# Reading an Antibody Interface on a Sulfur Carrier Protein: Worked Problems

The target is the molybdopterin synthase sulfur carrier subunit from Candidatus Bipolaricaulota, a small protein whose family supplies sulfur for making the molybdenum cofactor. The binder is an antibody Fv, with one heavy-chain and one light-chain variable domain. Every structure and every binding outcome below is computed; none has been measured.

Target sequence: MKISVKLFGEFRAVVGADRLDLDLPEGTTCGEALRILAEREPVLGPLLFKEGRLREHLHVFVNGRNVAHLRGEATRLASGDAMTFFPPISGG

Starting design: VH: QVQLQQSGTELKKPGASVKISCKATGYTFTGYSIEWIKQRPGHGLEWIGEILPKYGNTNYNENFKGKATFTANTSSNTVYMQLSSLTSEDSAVYYCARSVGDIGLDYWGQGTLVTVSA VL: DIVMTQSQKFMSTSVGDRVSVTCKASQNIYYLLAWYQEKPGQSPKTLIYSGSNRASGVPDRFTGSASGTDFTLTITNVQSEDLAEYFCQQILFPPYTFGGGTKLEIK

A model of the two together, with the target as the first chain:
């Protein structure tokens, strides 16, 4: 299945693109997708994770819905889903 | 110097289609989404949708699904928007613009006037 | 869809004055808002991104601020070249909707 990822701020800057597509196994969760994304774009790893855990300050959205109001990192993705993530306050 | 050069004014009859081009220069074309914006007097700005040339993936405003179709030609650094089954409601200025994540739309084309009249 | 509301459709001011253009989002969009300026006969250009950051080449008399879902573009020491229509846009989720616009007239 294919999903799109929109990149903001320093995430966009370090990758050099504002959007990426990921080809994912069926049934992949948003937490698993973030780890696959970090494998594909290693420069994102330190920005997304600390000590193997997703950084607590990040908001993660799937199709306009904050996953904190869904199943968190266990939120399942479907083909055509749009995912994004950003800190709650601009780093600027 | 980033530039988005759009094709010229179009005069069309109801039921026809039109294809507007947007040629990008001065940056790495494939790395940025191009978004399309409709402007009618009294209606402000409407987001039509976006295309990322690197993968050819598109995202359309639901109000424009079936109306607008985006394509990209990476060898000519050009994106296209086709509008089908034109009506008078499609008479507008159409902009292409480069999307840069949290900056939004940093460079805009000059606009393409489309006039639909019987 | 996220609705962006610019309640003032037009405003009138004088050179040297201070004016504020407002924009309200129908839900939390965090800092993901841009302001655009469209001068007569010209394409829109970006003034403010991420709620408060000035785009390159934009004078420091333009400032963006936010309180919850209420966003404000403030222009101090208004100049005659500030005659334009001003639009906000949310960039959190598609469709990336615009406010209805605020036309600024300079007397």
């Amino acid at each position: 299945m294919k999903i799109s990822v929109k990149l903001f701020g320093e995430f966009r800057a370090v990758v050099g693109a504002d959007r990426l597509d990921l080809d994912l196994p069926e049934g992949t969760t948003c937490g698993e997708a973030l780890r696959i994304l970090a494998e594909r774009e290693p420069v994102l790893g330190p920005l997304l994770f600390k000590e193997g855990r997703l950084r607590e300050h990040l908001h993660v959205f799937v199709n306009g819905r904050n996953v904190a109001h869904l199943r968190g990192e266990a939120t399942r993705l479907a083909s055509g889903d749009a995912m994004t993530f950003f800190p709650p306050i601009s780093g600027g | 110097q980033v530039q988005l050069q759009q094709s010229g004014t179009e005069l069309k009859k109801p039921g026809a289609s039109v294809k507007i081009s947007c040629k990008a220069t001065g940056y790495t074309f494939t790395g940025y989404s191009i978004e399309w914006i409709k402007q009618r007097p009294g209606h402000g700005l409407e987001w039509i949708g976006e295309i990322l040339p690197k993968y050819g993936n598109t995202n359309y405003n639901e109000n424009f699904k079936g109306k607008a179709t985006f394509t990209a030609n990476t060898s000519s650094n050009t994106v296209y928007m086709q509008l089908s089954s034109l009506t008078s409601e499609d008479s507008a200025v159409y902009y292409c613009a480069r999307s840069v994540g949290d900056i939004g739309l940093d460079y805009w084309g000059q606009g393409t006037l489309v006039t639909v009249s019987a | 869809d996220i609705v962006m509301t610019q309640s003032q459709k037009f405003m009138s001011t004088s050179v040297g004055d201070r004016v504020s253009v407002t924009c309200k989002a129908s839900q939390n969009i965090y800092y993901l808002l841009a302001w655009y300026q469209e001068k007569p006969g010209q394409s829109p250009k970006t003034l403010i991104y991420s709620g408060s950051n000035r785009a390159s080449g934009v004078p420091d008399r333009f400032t963006g601020s936010a309180s919850g879902t209420d966003f404000t573009l403030t222009i101090t020491n208004v100049q005659s070249e500030d005659l334009a229509e001003y639009f906000c846009q949310q960039i959190l989720f598609p469709p990336y909707t615009f406010g209805g616009g605020t036309k600024l007239e300079i007397k």

Residues are numbered sequentially along each chain as shown, not by an antibody numbering scheme.

In the starting model, the heavy chain covers a charged part of the target. Heavy-chain E50 forms a salt bridge with target R19, L52 lies against the same arginine, and Y55 rests on target L20. In CDR-H3, V100 contacts target R12, while D102 pairs with R12, touches F8 and hydrogen-bonds to the backbone of G9.

The light chain covers a greasier part. Its Y30 meets target H59, F61 and F86; Y31 meets F86, I89 and S90; L32 sits against F8 and F86. From CDR-L3, L92 touches F86, F93 touches G64, and Y96 hydrogen-bonds to K6.

Each mutant below is built on the parent, meaning the best design so far, and is compared with it.

## 1. Heavy-chain E50L with light-chain Y31L

For binding to the target, is the mutant carrying heavy-chain E50L and light-chain Y31L an upgrade or a downgrade?

Prediction: a downgrade, and a large one. The starting design remains the parent.

In the parent, heavy-chain E50 holds target R19 through a salt bridge, and light-chain Y31 lies over target F86, I89 and S90. The mutant has no reliably modelled binding pose, so its new contacts cannot be read. Leucine carries no charge to pair with R19, which probably hurts, but the two mutations came together and their shares cannot be separated.

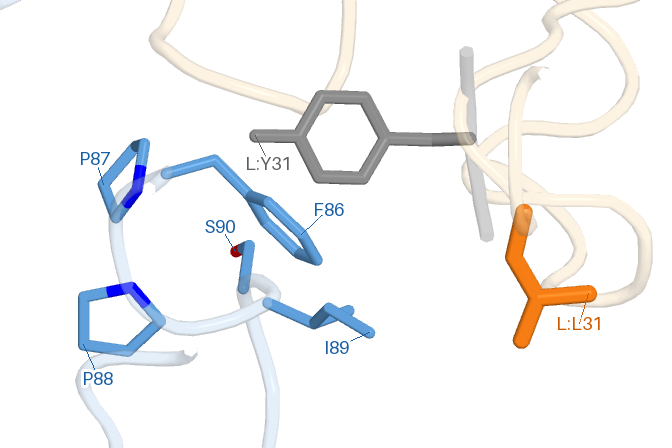
Light-chain Y31L in close-up, with target residues F86, P87, P88, I89 and S90. Dashes in these pictures mark polar contacts in a single prediction; the text goes by what most predictions agree on, which may be fewer bonds.

## 2. Heavy-chain G31K with heavy-chain G101S

Tell me whether heavy-chain G31K and G101S together leave the binder binding the target better or worse than the parent.

Prediction: better. This mutant becomes the new parent.

K31, in CDR-H1, stays at the edge of the interface near target G16 and D18, much as G31 did. The visible change is in CDR-H3. G101 only skims the target, whereas S101 touches K6 and F8, and its side chain hydrogen-bonds to D18 and to the backbone of L7. Its own backbone also bonds to D18. Serine's small polar side chain plausibly helps here, though K31 is not ruled out as a contributor. The gain comes despite two lost contacts elsewhere: E50 packing against R19 and light-chain Y31 against S90.

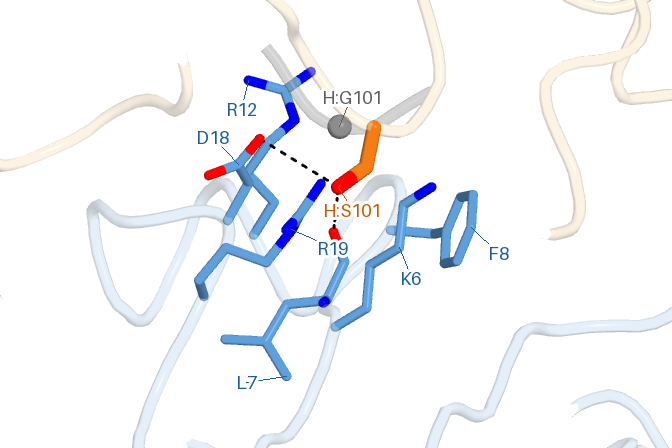
Heavy-chain G101S in close-up, with target residues K6, L7, F8, R12, D18 and R19.

## 3. Heavy-chain D102E with light-chain S52F

What is the net effect on binding when the parent is altered to carry heavy-chain D102E and light-chain S52F?

Prediction: no net effect. The parent is kept.

E102 repeats what D102 does, with a salt bridge to target R12 and a hydrogen bond to the backbone of G9. Both side chains are acidic, which likely explains why the swap is tolerated. In CDR-L2, F52 makes only marginal contact with target G92, as S52 did. The model also shows new hydrogen bonds from heavy-chain N57 to D21 and from S101 to R19, yet these bring no predicted gain.

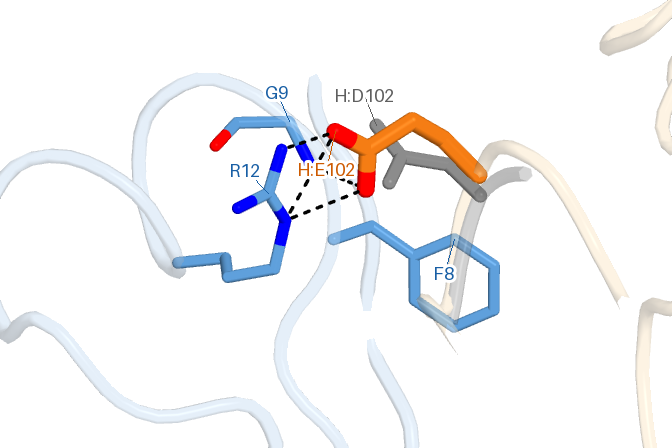
Heavy-chain D102E in close-up, with target residues F8, G9 and R12.

## 4. Heavy-chain L105A with light-chain I29V

For binding to the target, is the mutant with heavy-chain L105A and light-chain I29V an upgrade or a downgrade?

Prediction: neither; a sideways move. The parent stands.

L105 belongs to CDR-H3 and I29 to CDR-L1, but neither has a lasting contact with the target, before or after mutation. With no contact to lose, a flat result is unsurprising. Membership of a CDR does not by itself make a residue part of the interface.

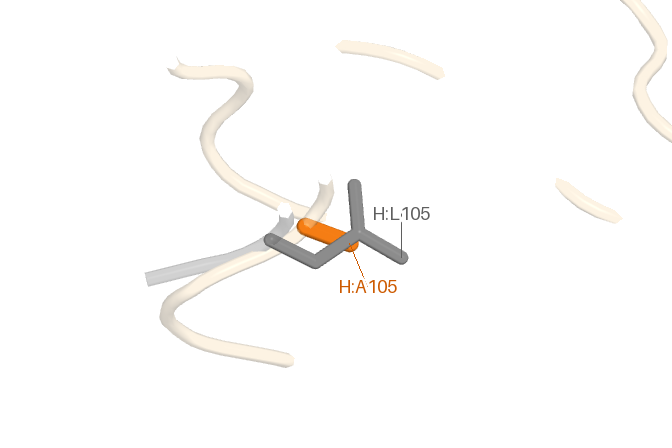
Heavy-chain L105A in close-up, with no target residue near enough to be drawn.

## 5. Light-chain L92Y with light-chain Y96N

Tell me whether light-chain L92Y and Y96N together leave the binder binding the target better or worse than the parent.

Prediction: worse. The mutant is set aside.

Both residues are in CDR-L3. In the parent, L92 rests on target F86 and Y96 hydrogen-bonds to K6. The mutant's pose is too uncertain to show what replaces those contacts. L92Y enlarges a side chain at a greasy contact and Y96N shortens one at a polar contact; either could be costly, and this pair cannot say which is.

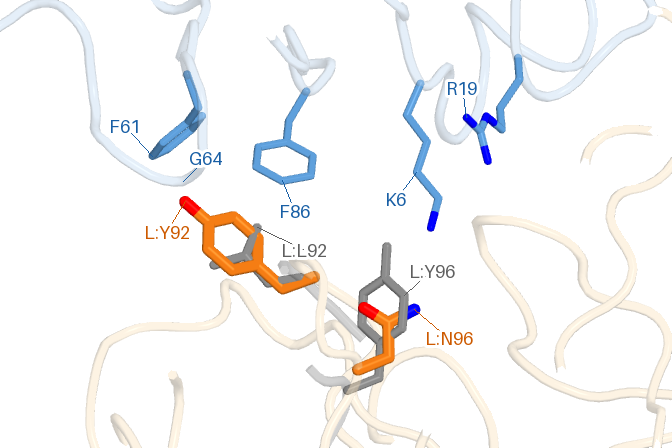
Light-chain L92Y and Y96N in close-up, with target residues K6, R19, F61, G64 and F86.

## 6. Light-chain L32M with light-chain I91V

What is the net effect on binding when the parent is altered to carry light-chain L32M and I91V?

Prediction: a large net gain in binding. This mutant is the new parent.

The mutated positions keep their contacts. M32 sits against target F8 and F86, as L32 did, and V91 preserves the backbone hydrogen bond to K6. The differences appear at neighbors: light-chain Y30 now hydrogen-bonds to H59, and Y31 reaches P88 and S90. Perhaps the mutations let these tyrosines settle better, but the contacts at 32 and 91 do not themselves explain so large a gain.

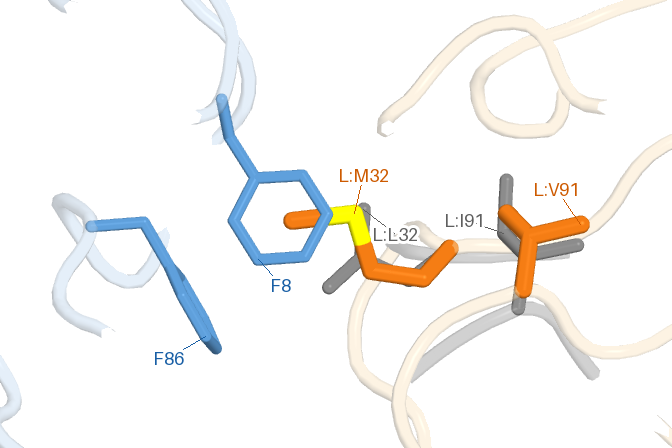
Light-chain L32M and I91V in close-up, with target residues F8 and F86.

## 7. Heavy-chain S101G with light-chain F93L

For binding to the target, is the mutant with heavy-chain S101G and light-chain F93L an upgrade or a downgrade?

Prediction: a downgrade, by a wide margin. The parent is unchanged.

G101 gives up the serine's hydrogen bonds to target L7 and D18 and its packing against K6 and F8. In CDR-L3, L93 still touches G64 but loses F61, and light-chain Y30 loses its hydrogen bond to H59. Glycine has no side chain to replace serine's contacts, a likely part of the loss; how much belongs to F93L is unresolved.

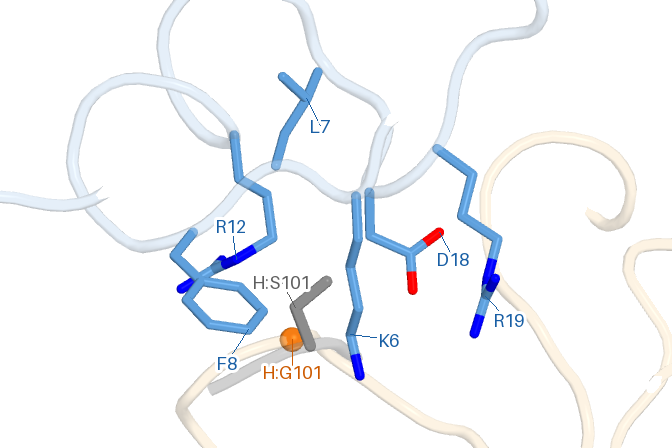
Heavy-chain S101G in close-up, with target residues K6, L7, F8, R12, D18 and R19.

## 8. Heavy-chain E35S with light-chain Y30T

Tell me whether heavy-chain E35S and light-chain Y30T together leave the binder binding the target better or worse than the parent.

Prediction: much worse. The parent carries on.

Heavy-chain E35 has no lasting target contact. Light-chain Y30 has many: it hydrogen-bonds to target H59 and packs against H59, F61, F86 and P88. No dependable pose is modelled for the mutant. Threonine is smaller and lacks an aromatic ring, so it probably cannot cover that surface, although an indirect effect of E35S remains possible.

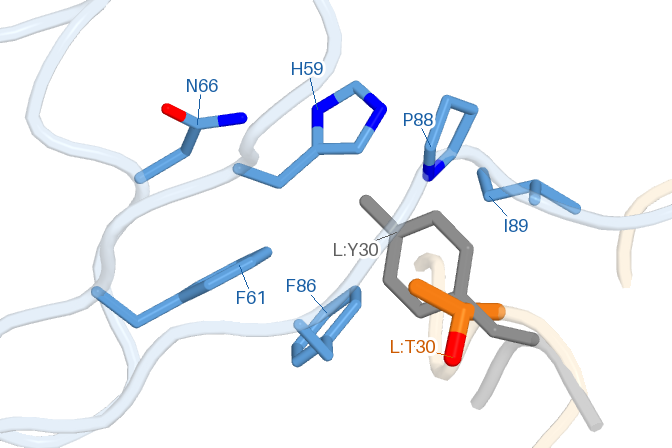
Light-chain Y30T in close-up, with target residues H59, F61, N66, F86, P88 and I89.

## 9. Heavy-chain S99L with light-chain F93L

What is the net effect on binding when the parent is altered to carry heavy-chain S99L and light-chain F93L?

Prediction: a large net loss in binding. The parent holds its place.

S99, in CDR-H3, lies at the fringe near target D18 and R19, while light-chain F93 contacts F61 and G64. The mutant's placement is not trustworthy enough to read new contacts. A greasy leucine beside two charged residues is a doubtful match, and F93L removes an aromatic ring, but the loss cannot be assigned to either mutation.

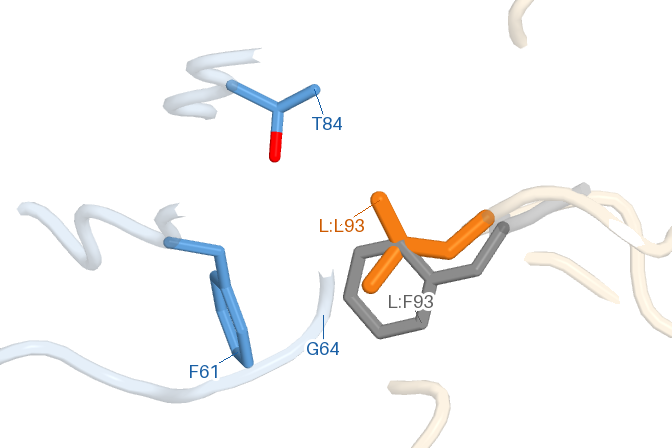
Light-chain F93L in close-up, with target residues F61, G64 and T84.

## 10. Heavy-chain S101T with light-chain Y31M and L92P

For binding to the target, is the mutant with heavy-chain S101T, light-chain Y31M and light-chain L92P an upgrade or a downgrade?

Prediction: a steep downgrade. The parent is retained.

T101 keeps most of what S101 does, including the bond to the backbone of target L7, but loses the side-chain hydrogen bond to D18. P92 still touches F86 and adds F8. The starkest change is at light-chain 31, where Y31 bonds to the backbone of P87 and covers P88, I89 and S90, while M31 has no steady contact at all. That makes Y31M a reasonable suspect, not a proven cause.

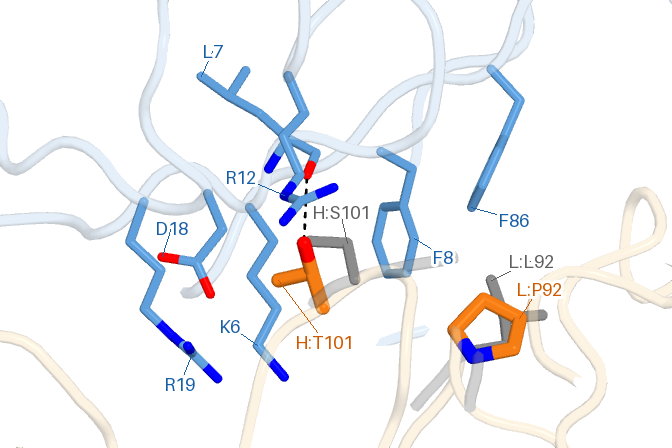
Heavy-chain S101T and light-chain L92P in close-up, with target residues K6, L7, F8, R12, D18, R19 and F86.

## 11. Heavy-chain S33H with light-chain Y31V

Tell me whether heavy-chain S33H and light-chain Y31V together leave the binder binding the target better or worse than the parent.

Prediction: far worse. The parent does not change.

Heavy-chain S33 only grazes target R19, whereas light-chain Y31 makes the P87 backbone bond and packs against P88, I89 and S90. The model gives no settled pose for the mutant. Valine is small and has no polar group in its side chain, so it likely cannot do tyrosine's double duty. S33H may also contribute.

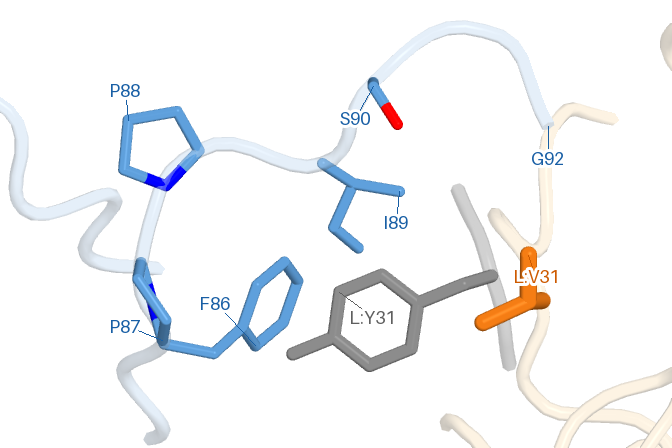
Light-chain Y31V in close-up, with target residues F86, P87, P88, I89, S90 and G92.

## 12. Heavy-chain D102L with light-chain Y31N

What is the net effect on binding when the parent is altered to carry heavy-chain D102L and light-chain Y31N?

Prediction: a heavy net loss in binding. The parent survives.

D102 forms a salt bridge with target R12, bonds to the backbone of G9 and touches F8. Y31 holds the P87 to S90 stretch. Neither replacement can be placed with confidence. Leucine cannot supply the negative charge that D102 offers R12, and asparagine is polar but lacks tyrosine's ring; both are plausible costs that this pair leaves entangled.

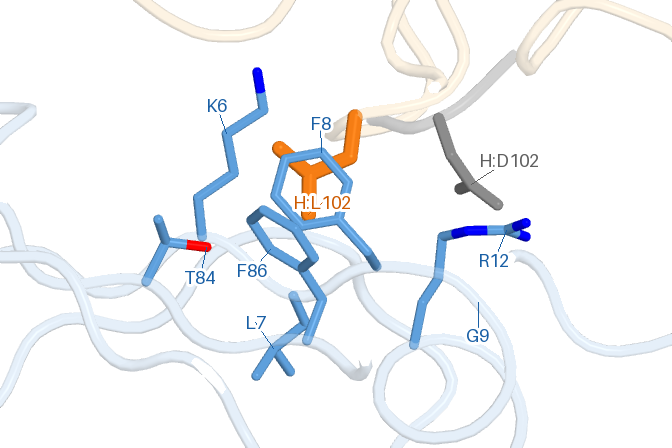
Heavy-chain D102L, laid onto the earlier design's pose, with target residues K6, L7, F8, G9, R12, T84 and F86.

## 13. Heavy-chain L52V with light-chain G51A

For binding to the target, is the mutant with heavy-chain L52V and light-chain G51A an upgrade or a downgrade?

Prediction: an upgrade. It takes over as parent.

V52, in CDR-H2, lies against target R19 just as L52 did, and light-chain position 51 has no steady target contact either way. Heavy-chain Y55 gains packing against L20. The slimmer valine may allow that, but the contacts give only a thin explanation of the improvement.

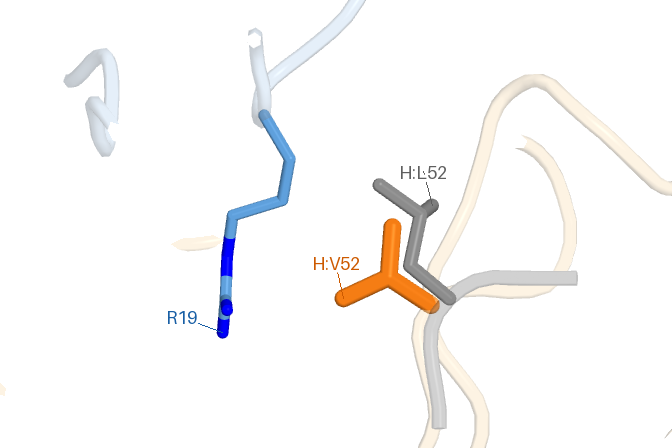
Heavy-chain L52V in close-up, with target residue R19.

## 14. Heavy-chain S101Y with light-chain F93L

Tell me whether heavy-chain S101Y and light-chain F93L together leave the binder binding the target better or worse than the parent.

Prediction: worse, by a large margin. The parent remains in place.

S101 packs against target K6, F8 and D18 and bonds with L7 and D18; F93 covers F61 and G64. The mutant lacks a believable pose. Tyrosine is much bulkier than serine and may not fit in a spot already in close contact with the target. F93L again clouds the attribution.

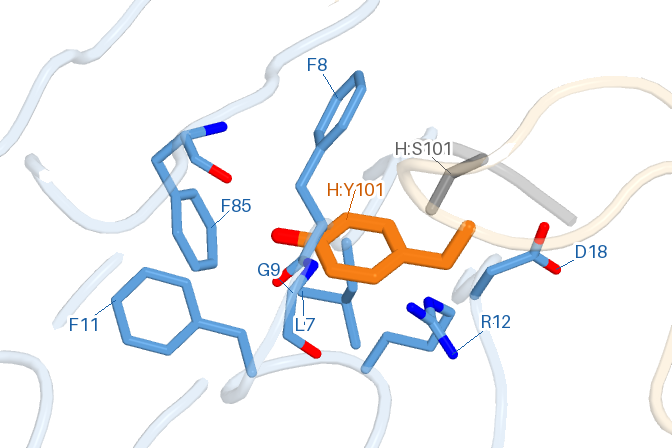
Heavy-chain S101Y, laid onto the earlier design's pose, with target residues L7, F8, G9, F11, R12, D18 and F85.

## 15. Heavy-chain P53I and N57R with light-chain M32F

What is the net effect on binding when the parent is altered to carry heavy-chain P53I, heavy-chain N57R and light-chain M32F?

Prediction: a net gain in binding. This mutant replaces the parent.

In CDR-H2, N57 hydrogen-bonds to target D21; R57 makes a salt bridge with it instead, at the price of sitting near the like-charged R19. I53 has no steady target contact, as P53 had none. In CDR-L1, F32 keeps M32's contacts with F8 and F86. The new charge pair with D21 is a likely help, but the three mutations are not separated.

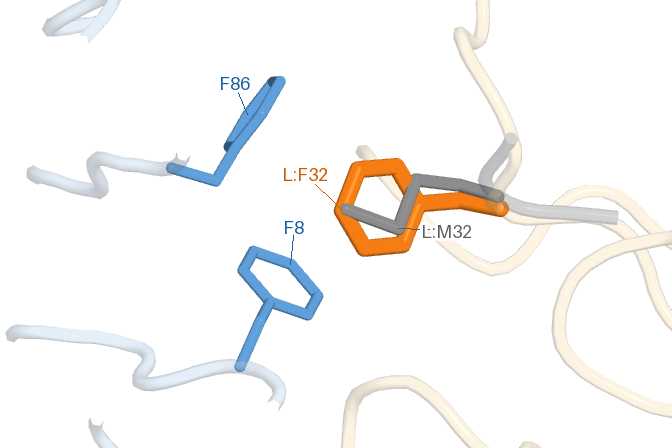
Light-chain M32F in close-up, with target residues F8 and F86.

## The final design

The last mutant is the overall best, predicted to bind far better than the starting design.

Final design: VH: QVQLQQSGTELKKPGASVKISCKATGYTFTKYSIEWIKQRPGHGLEWIGEIVIKYGRTNYNENFKGKATFTANTSSNTVYMQLSSLTSEDSAVYYCARSVSDIGLDYWGQGTLVTVSA VL: DIVMTQSQKFMSTSVGDRVSVTCKASQNIYYFLAWYQEKPGQSPKTLIYSASNRASGVPDRFTGSASGTDFTLTITNVQSEDLAEYFCQQVLFPPYTFGGGTKLEIK

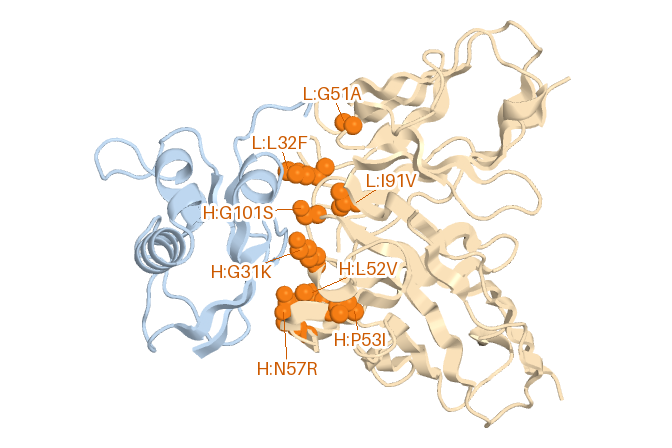
The whole final complex, with the target pale blue, the binder pale orange, and side chains that differ from the start shown as orange spheres.

## What this target wants from a binder

The predictions favor a binder that matches charge on the heavy-chain side and covers greasy surface on the light-chain side. Target R12 and R19 call for acidic partners, here heavy-chain D102 and E50. At 102, glutamate is tolerated, while leucine appears only in a failing pair. Target D21 suits a polar or positive partner at heavy-chain 57, with arginine part of the last gain.

Heavy-chain 101 favors serine. Glycine, threonine and tyrosine there all belong to much weaker mutants, though always with other mutations.

On the light chain, target F8 and F86 accept leucine, methionine or phenylalanine at position 32, the latter two within improved designs. Tyrosine looks valuable at 30, and more so at 31, where leucine, methionine, valine and asparagine each accompany a large predicted loss. Keeping F93 against F61 and G64, L92 against F86, and Y96 near K6 is also the safer choice, though no mutation at these positions was tested alone.

The predictions advise against removing charge opposite the arginines, trimming the light-chain tyrosines, or crowding heavy-chain 101. Positions without target contact can still matter indirectly, so a missing contact does not guarantee a harmless mutation.